Engineer: How does an antibody grip a surface where greasy side chains lie among charged ones? This mostly helical site on a DUF1330 domain-containing protein from Bacteroidota poses that problem, since covering its nonpolar patches risks stripping water from neighbouring acids and bases.

The target sequence is: MIYITQLIYVIAGQEEIFHQFEDIAIPTILKYNGRLTLRIRPTEESIIEKNIEKPYEIHLVEFNSQEDFDNFKQDEERKKFLHLKEKSIQSSILIQGTKL

The starting antibody Fv is: VH: QVQLVESGGGVVRPGRSLRLSCAASGFTYGNAANNWVRQAPGKGLEWVAYIRDSVGPKYYRDSVKGRFTISRDDSKNTLYLQMNSLRTEDTAVYYCARRYLVPDPEDRDLVYKTVWGLGTTVTVSS VL: DIVMTQSPLSLSVTPGEPASISCRSSQSLELLPGLNFLDWYLQKPGHSPQLLIYLASTRASGVPDRFSGSGSGTEYTLKISRVEAEDVGVYYCMQNAQARPTFGQGTKLEIK

Predicted complex (target, then binder):
């Protein structure tokens, strides 16, 4: 079981382009035996303490195996839309871990 | 099978308010685009407002901005349109529409789905 | 806002004959090479609109092969290879390249 946390920073004004990329990327998770278990859009009101810039979205994702995650990254349909990611995502923090 | 059911239309005089609801069934949350689209009698389709989720940005056509408010209750899977200061030019059938991509169950390729409600009629007349 | 212009606005077709509808946008809808953010909808009489084509050329699920879309940039075309009676209605192009989508005026297709 592979556990992924992603903090996503979107370029100001490019939120709709990012959501168009998500239209492809999120369903592709299901294609490779993954699950989007939590998706958060943090608001200023939801933050109690902050020492990093507020991400636009936070995703928690699970895959059954490393191979499933690797295949997800190589999906040809998702690759067609990677330029939307490049136009919309300023940066991201990706943490791959195990459940303790 | 996603179904969308609009309600809240009616006949009102100019300057009054109406609240439209669009209840969705048979669908869990995903990355869906939620829209209100209207069609005046004998006229074409006109986009009105757009939202992705309850906390995200809201977009409006200029002619309704400041008068209409789109919102979403994610827990009830329901989309709303609050229409204030109604004018005769707001007379139309109002549709809610949801657009999203999902894997096809047979070949797992992503397919685009768009679901429209049957519409609810708003008539603004003196 | 991006202005969408359809032509013709009305079309009378003999069953079994082809039909072609064009759509022009005031700005390019090709946000990335090969990705044109243009949808085609059909609204049959008395019904809600239904999606026919998305991303300019991809048929929606359940749409017959006689429907095809093409075009890029600012010029797009919907073709019906052989019109059937069930194809009667109003056809709309719509851009979703921006957060504020816009529709063409519609093209009414009737059977002669």
């Amino acid at each position: 079981m592979i556990y992924i946390t992603q903090l996503i920073y979107v370029i100001a004004g490019q939120e709709e382009i990012f959501h168009q990329f998500e239209d492809i990327a999120i369903p592709t998770i299901l294609k490779y035996n993954g699950r989007l278990t939590l998706r958060i859009r943090p608001t200023e009101e939801s933050i109690i303490e902050k020492n990093i810039e507020k991400p636009y979205e936070i995703h928690l994702v699970e895959f059954n195996s490393q191979e499933d995650f690797d295949n997800f990254k190589q999906d040809e349909e998702r690759k067609k839309f990677l330029h939307l990611k490049e136009k919309s995502i300023q940066s991201s923090i990706l943490i791959q871990g195990t459940k303790l | 099978q996603v179904q969308l059911v609009e309600s809240g239309g009616g006949v009102v005089r100019p300057g009054r308010s109406l609240r439209l609801s669009c209840a969705a069934s048979g669908f869990t949350y995903g990355n869906a685009a939620n829209n209100w689209v209207r069609q005046a009698p004998g006229k074409g389709l006109e986009w009105v407002a757009y939202i992705r989720d309850s906390v995200g940005p809201k977009y409006y056509r200029d002619s309704v901005k400041g008068r209409f408010t789109i919102s979403r209750d994610d827990s009830k899977n329901t989309l709303y349109l609050q229409m204030n200061s109604l004018r005769t030019e707001d007379t139309a059938v109002y549709y809610c529409a949801r657009r999203y991509l999902v894997p096809d169950p047979e070949d797992r390729d992503l397919v685009y789905k768009t679901v429209w409600g049957l519409g609810t009629t708003v008539t603004v007349s003196s | 806002d991006i202005v969408m212009t359809q032509s013709p606005l009305s079309l009378s077709v003999t069953p079994g004959e082809p039909a072609s509808i064009s759509c022009r946008s005031s700005q390019s809808l090709e946000l990335l090479p090969g990705l044109n953010f243009l949808d085609w909808y059909l609204q049959k009489p008395g019904h809600s609109p239904q999606l026919l084509i998305y991303l300019a050329s991809t048929r929606a699920s359940g749409v017959p092969d006689r429907f095809s879309g093409s075009g890029s940039g600012t010029e797009y075309t919907l073709k019906i290879s052989r019109v059937e009676a069930e194809d009667v209605g109003v056809y709309y192009c719509m851009q979703n390249a921006q957060a504020r989508p816009t529709f063409g005026q519609g093209t009414k297709l009737e059977i002669k």

Analyst: All the structures and binding outcomes here are computed, and none is an experimental measurement. HC and LC mark the binder's heavy and light chains, each numbered sequentially rather than by an antibody scheme. Every variant is built on and compared with the incumbent, the best design so far.

Engineer: How does predicted affinity change with HC L101Y, in CDR-H3?

Analyst: It rises sharply, and this variant becomes the incumbent. Tyrosine rests against target Asp23 and Ile24, as leucine does, while HC Asp109 gains a salt bridge to target Lys31. The broader ring may cover the helix better or settle the loop, though the contacts hardly explain so large a gain.

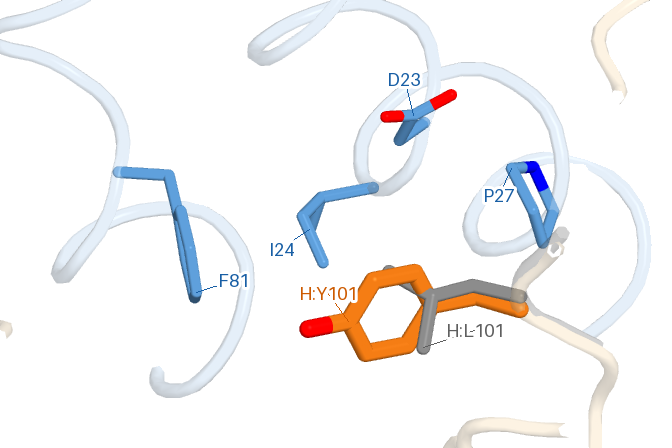
HC L101Y beside target Asp23, Ile24, Pro27 and Phe81, with the old side chain gray, the new one orange and target residues blue. In every panel, a dashed line is a polar contact in that particular model; only those that persist from model to model count as bonds in the text.

Engineer: Is complex formation favoured or disfavoured by HC D53Y with LC L31P?

Analyst: Disfavoured, in the prediction, so both are dropped. In CDR-H2, the salt bridge from HC Asp53 to target Arg41 gives way to tyrosine packing against target His19, Arg39 and Arg41, with a hydrogen bond to Arg39. In CDR-L1, proline loses the backbone hydrogen bond to target Lys87. Either loss could outweigh the added packing.

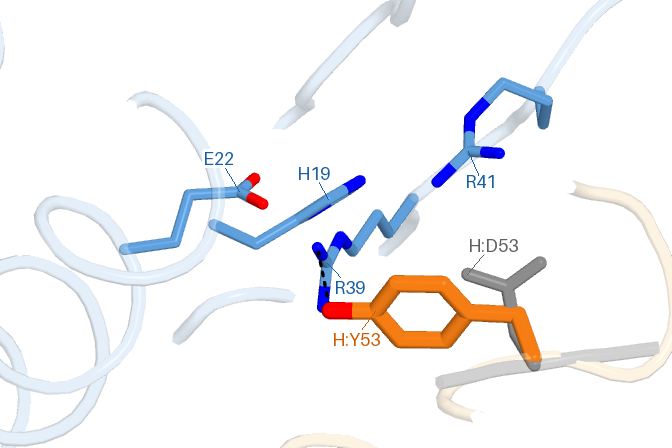
HC D53Y with target His19, Glu22, Arg39 and Arg41.

Engineer: Do HC P103L and HC D109R together loosen the hold on the target?

Analyst: No, the modelled hold becomes firmer, and both CDR-H3 mutations are kept. Proline meets target Pro27 and Leu30, whereas leucine lies along Leu30 and Lys31. HC Arg109 gives up the salt bridge to target Lys31 and only grazes target Glu77, but it removes a negative charge near that acid. Better packing, less repulsion or both may be responsible.

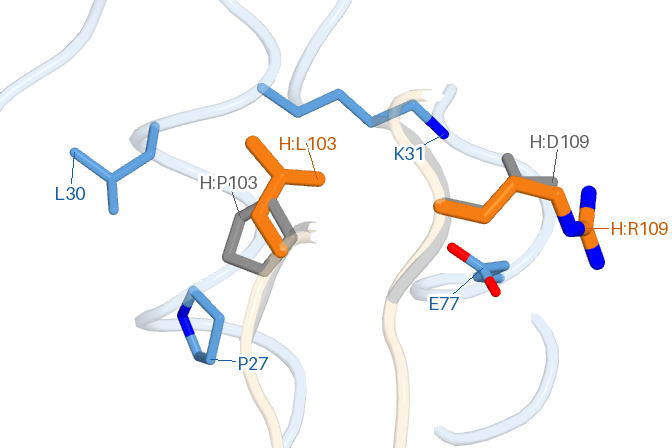
HC P103L and HC D109R with target Pro27, Leu30, Lys31 and Glu77.

Engineer: Up, down or flat: predicted binding after HC N31D?

Analyst: Down, so the asparagine stays. This CDR-H1 residue hydrogen-bonds to target Asp23, Arg39 and the His19 backbone. Aspartate still bonds to His19 and forms a salt bridge with Arg39, but it brings negative charge close to Asp23. A neutral amide probably fits better between an acid and a base.

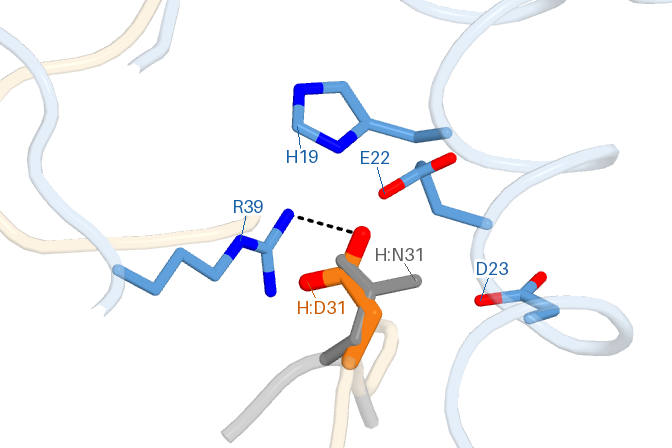
HC N31D with target His19, Glu22, Asp23 and Arg39.

Engineer: Describe the change in predicted affinity from HC R52K with LC L31T.

Analyst: It falls steeply, and neither is kept. HC Arg52 in CDR-H2 bridges target Glu16 and Asp23 while leaning on His19. Lysine, lacking arginine's broad charged head, retains only the Asp23 bridge. LC Thr31 loses the backbone bond to target Lys87, and HC Asn31 loses its bond to the target His19 backbone. The polar network seems to fray, but neither mutation can be singled out.

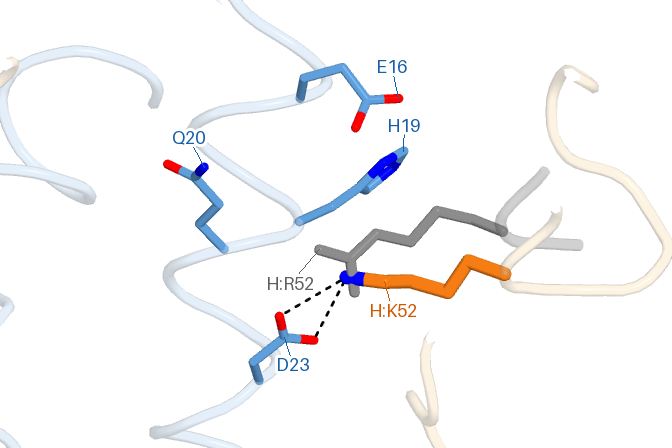
HC R52K with target Glu16, His19, Gln20 and Asp23.

Engineer: Do HC D53G and HC L103A favour or disfavour the complex?

Analyst: They are predicted to disfavour it strongly, and the incumbent stands. Glycine forfeits the salt bridge to target Arg41. Alanine gives up the packing against target Leu30 and Lys31 and merely brushes Pro27. New backbone hydrogen bonds from CDR-H2 to target Arg41 apparently cannot make up for trimming both side chains.

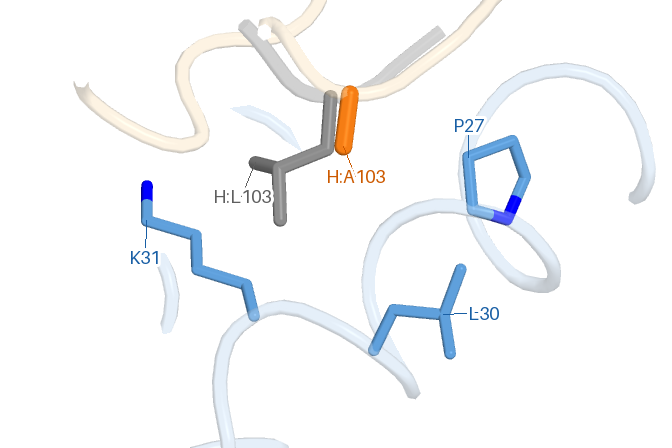
HC L103A with target Pro27, Leu30 and Lys31.

Engineer: Does LC N96Q, in CDR-L3, weaken the hold?

Analyst: No, the predicted hold is essentially unaffected, and the asparagine remains. Both residues hydrogen-bond to target Gln20 through their own backbone, which may be why a longer side chain matters little.

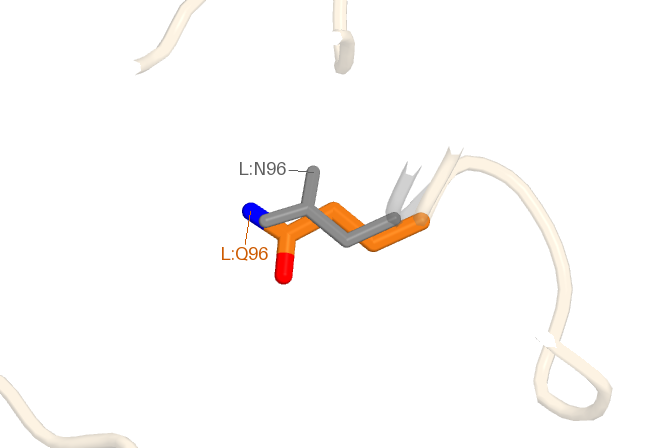
Close-up of LC N96Q, with no target residue near enough to be drawn.

Engineer: Is binding up, down or flat after HC R108Q with LC L32F?

Analyst: Flat, as computed, so neither is adopted. In CDR-H3, arginine's packing against target Lys31 is exchanged for a backbone hydrogen bond to it. In CDR-L1, leucine touches target Phe81, His83 and Leu84, while phenylalanine meets only His83. The changes may be minor, or they may cancel.

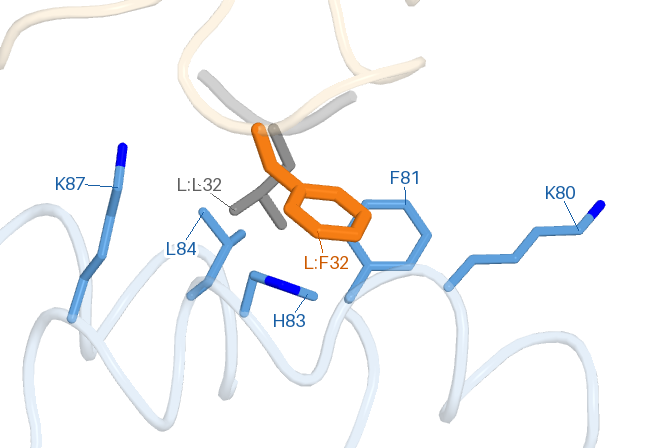
LC L32F with target Lys80, Phe81, His83, Leu84 and Lys87.

Engineer: What happens to predicted affinity with LC L32G?

Analyst: It rises, giving a new incumbent. Glycine sheds leucine's packing against target Phe81, His83 and Leu84, keeping just a faint touch on His83, and neighbouring LC Pro33 now settles against that histidine. Glycine's backbone freedom may let the loop sit more comfortably than it does with leucine or phenylalanine.

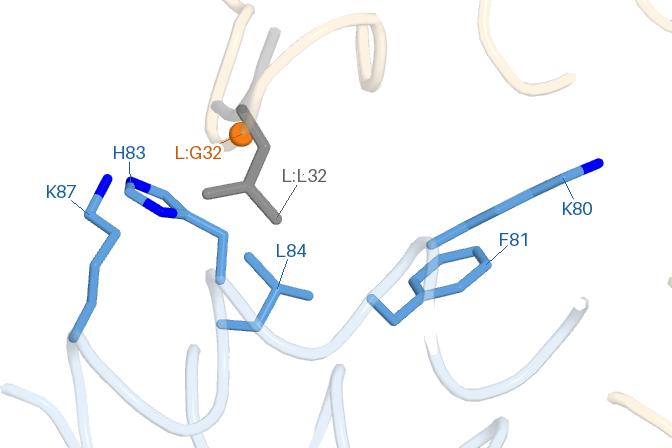
LC L32G with target Lys80, Phe81, His83, Leu84 and Lys87.

Engineer: Is association favoured or disfavoured by HC L103I with LC A99H?

Analyst: Neither; predicted association is about the same, and the incumbent stays. Isoleucine keeps target Lys31 but trades Leu30 for Pro27, which HC Leu110 stops touching. In CDR-L3, histidine lies against target Glu16 just as alanine does. Packing appears to be redistributed without net benefit.

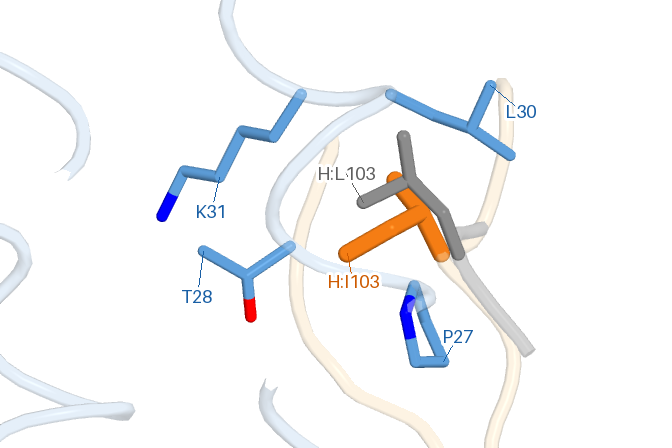
HC L103I with target Pro27, Thr28, Leu30 and Lys31.

Engineer: Does LC P101R reduce the binder's grip?

Analyst: No, the modelled grip is much the same, so this variant is set aside. The CDR-L3 proline has no lasting contact with the target, whereas arginine forms a salt bridge to target Glu16. That acid already pairs with HC Arg52, and the cost of desolvating another charge may offset the attraction.

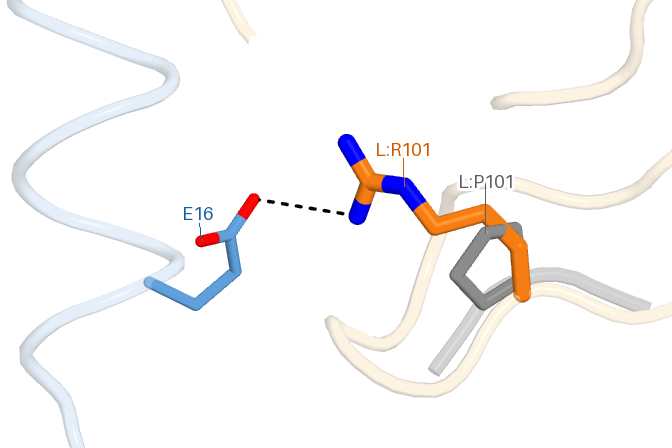
LC P101R with target Glu16.

Engineer: Up, down or flat: expected binding after LC L35I?

Analyst: Flat, and leucine is retained. Both isomers sit against target Phe81 from CDR-L1, suggesting that this nonpolar contact tolerates a shift in branching.

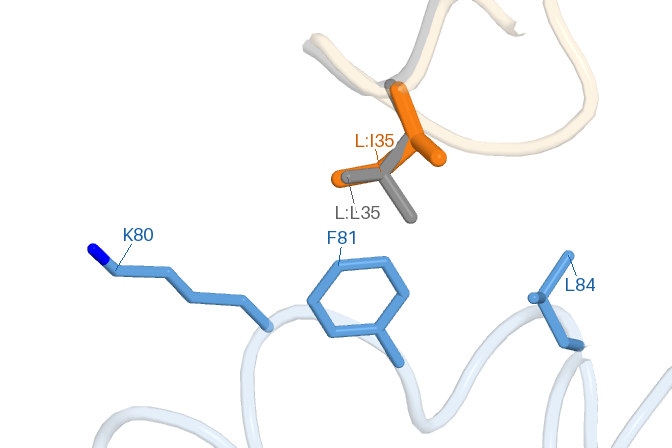
LC L35I with target Lys80, Phe81 and Leu84.

Engineer: How does predicted affinity respond to HC Y50K with LC L31W?

Analyst: It holds steady, and neither is carried forward. In CDR-H2, lysine replaces tyrosine's hydrogen bond to target Glu16 with a salt bridge. Tryptophan keeps leucine's contact with target Leu84 and spreads onto Ile17 and Lys87, but loses the backbone bond to Lys87. Nearby contacts shift too, and gains plausibly balance losses.

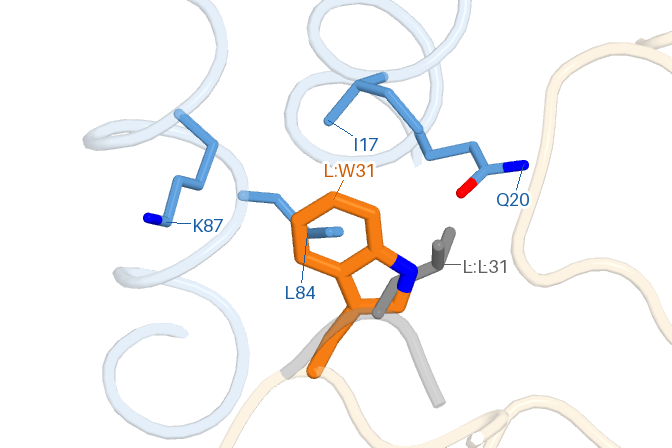
LC L31W with target Ile17, Gln20, Leu84 and Lys87.

Engineer: Does HC R108N favour or disfavour complex formation?

Analyst: Neither, by prediction, so arginine stays. Asparagine still rests against target Lys31 but lacks arginine's hydrogen bond to that residue's backbone. That bond seems to contribute little.

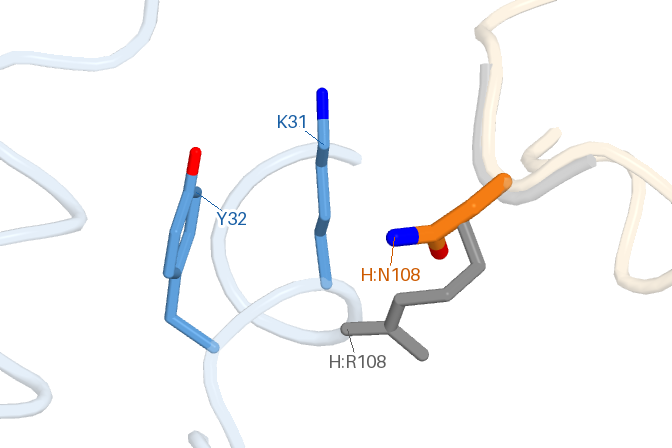
HC R108N with target Lys31 and Tyr32.

Engineer: Does HC Y101K loosen the hold?

Analyst: Yes, the predicted hold is reduced, and the incumbent stands. Lysine contacts target Asp23 and Ile24 as tyrosine does, but forms no salt bridge with the acid. HC Leu110 also loses its backbone hydrogen bond to target Glu77. An unpaired charge against nonpolar surface is a likely cost.

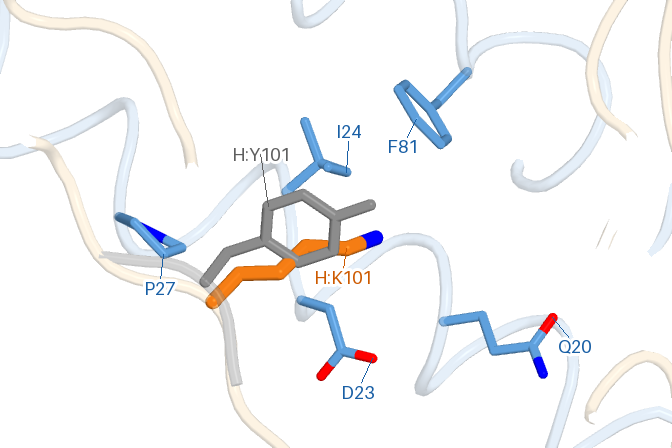
HC Y101K with target Gln20, Asp23, Ile24, Pro27 and Phe81.

Engineer: Is computed binding up, down or flat with HC Y50L?

Analyst: Flat, so tyrosine remains. Leucine keeps the packing against target Glu16 without the hydrogen bond. Elsewhere, LC Leu31 loses its backbone bond to target Lys87, while HC Pro57, HC Tyr59 and LC Phe37 pick up contacts with target Glu15, Glu16 and Phe81, respectively, which may compensate.

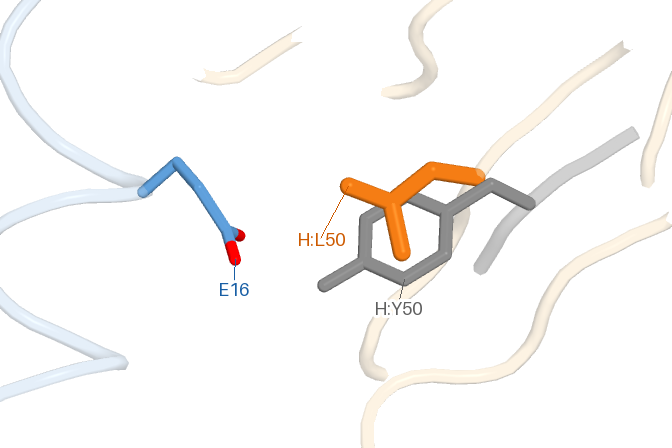
HC Y50L with target Glu16.

Engineer: Describe the effect of HC G30E on predicted affinity.

Analyst: It holds steady, and the mutation is left out. Glycine and glutamate alike only skim target Arg39 from CDR-H1. No salt bridge forms, so merely having an opposite charge nearby seems insufficient.

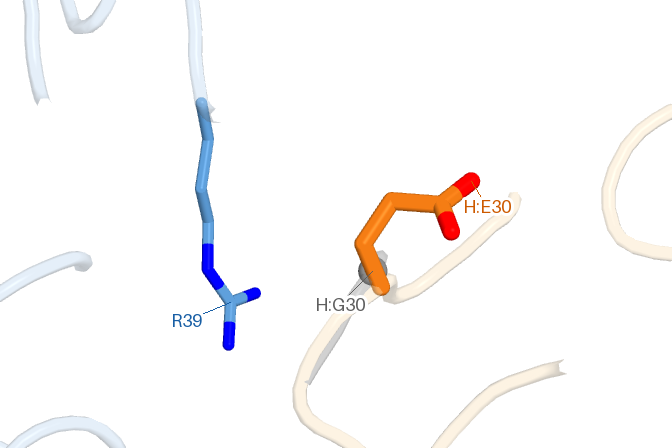
HC G30E with target Arg39.

Engineer: Is the complex favoured or disfavoured by HC Y101V with LC P101R?

Analyst: Favoured, in the prediction, and both join the incumbent. Valine keeps target Asp23 and Ile24 and adds Pro27, while arginine again supplies the bridge to target Glu16 that proline cannot. HC Tyr112 now meets target Ile24, and LC Leu31 meets target Ile17, perhaps because compact valine allows a closer approach. LC P101R alone changes little, which points to valine or the combination, but no variant isolates valine.

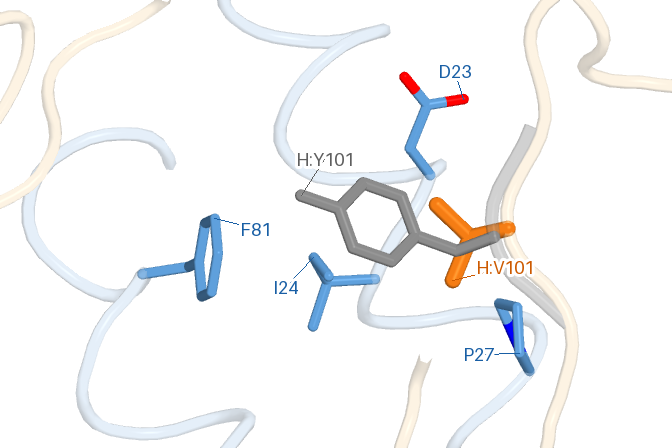
HC Y101V with target Asp23, Ile24, Pro27 and Phe81.

Engineer: Which design ranks best overall?

Analyst: That incumbent, whose predicted binding is far better than the start's and whose interface is modelled with confidence. Relative to the start, it carries HC L101V, HC P103L, HC D109R, LC L32G and LC P101R.

Its sequence is: VH: QVQLVESGGGVVRPGRSLRLSCAASGFTYGNAANNWVRQAPGKGLEWVAYIRDSVGPKYYRDSVKGRFTISRDDSKNTLYLQMNSLRTEDTAVYYCARRYVVLDPEDRRLVYKTVWGLGTTVTVSS VL: DIVMTQSPLSLSVTPGEPASISCRSSQSLELGPGLNFLDWYLQKPGHSPQLLIYLASTRASGVPDRFSGSGSGTEYTLKISRVEAEDVGVYYCMQNAQARRTFGQGTKLEIK

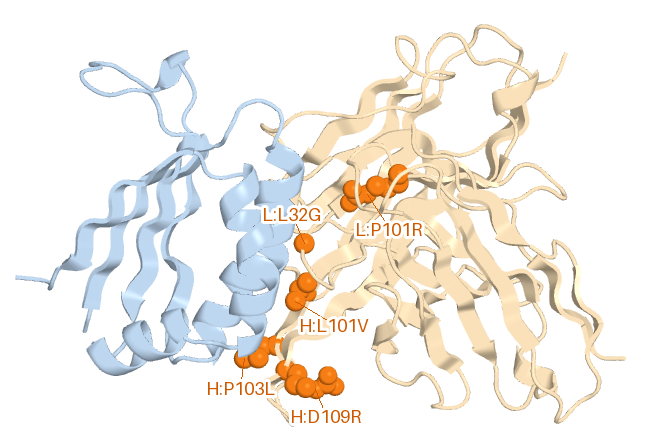
The whole final complex, with the target pale blue, the binder pale orange and side chains that differ from the start as orange spheres.

Engineer: What does this target want from a binder?

Analyst: On the charged patch, the predictions favour a matched polar network: arginine at HC 52 spanning target Glu16 and Asp23, aspartate at HC 53 facing target Arg41, and neutral asparagine at HC 31 between target Asp23 and Arg39. The evidence for HC 52 and HC 53 comes only from paired mutations.

Along the target helix from Asp23 to Lys31, they favour uncharged packing from CDR-H3. Shape seems to matter at HC 101, where tyrosine far outranks leucine, and valine does better still when accompanied by LC Arg101. Leucine or isoleucine suits HC 103, and HC Leu110, though never varied, covers target Ile24 and Pro27. Near target Phe81 and His83, they favour glycine at LC 32, with LC Pro33 making the contact, and accept leucine or isoleucine at LC 35. HC 30, HC 50, HC 108, LC 96 and LC 99 tolerate the substitutions tried.

The predictions argue against an acid at HC 31, lysine at HC 101, and cutting back HC 53 and HC 103 together. Less certainly, they disfavour an acid at HC 109, near target Glu77. An added salt bridge or a bulkier side chain does not by itself promise stronger predicted binding, because each must also suit the charges and shapes around it.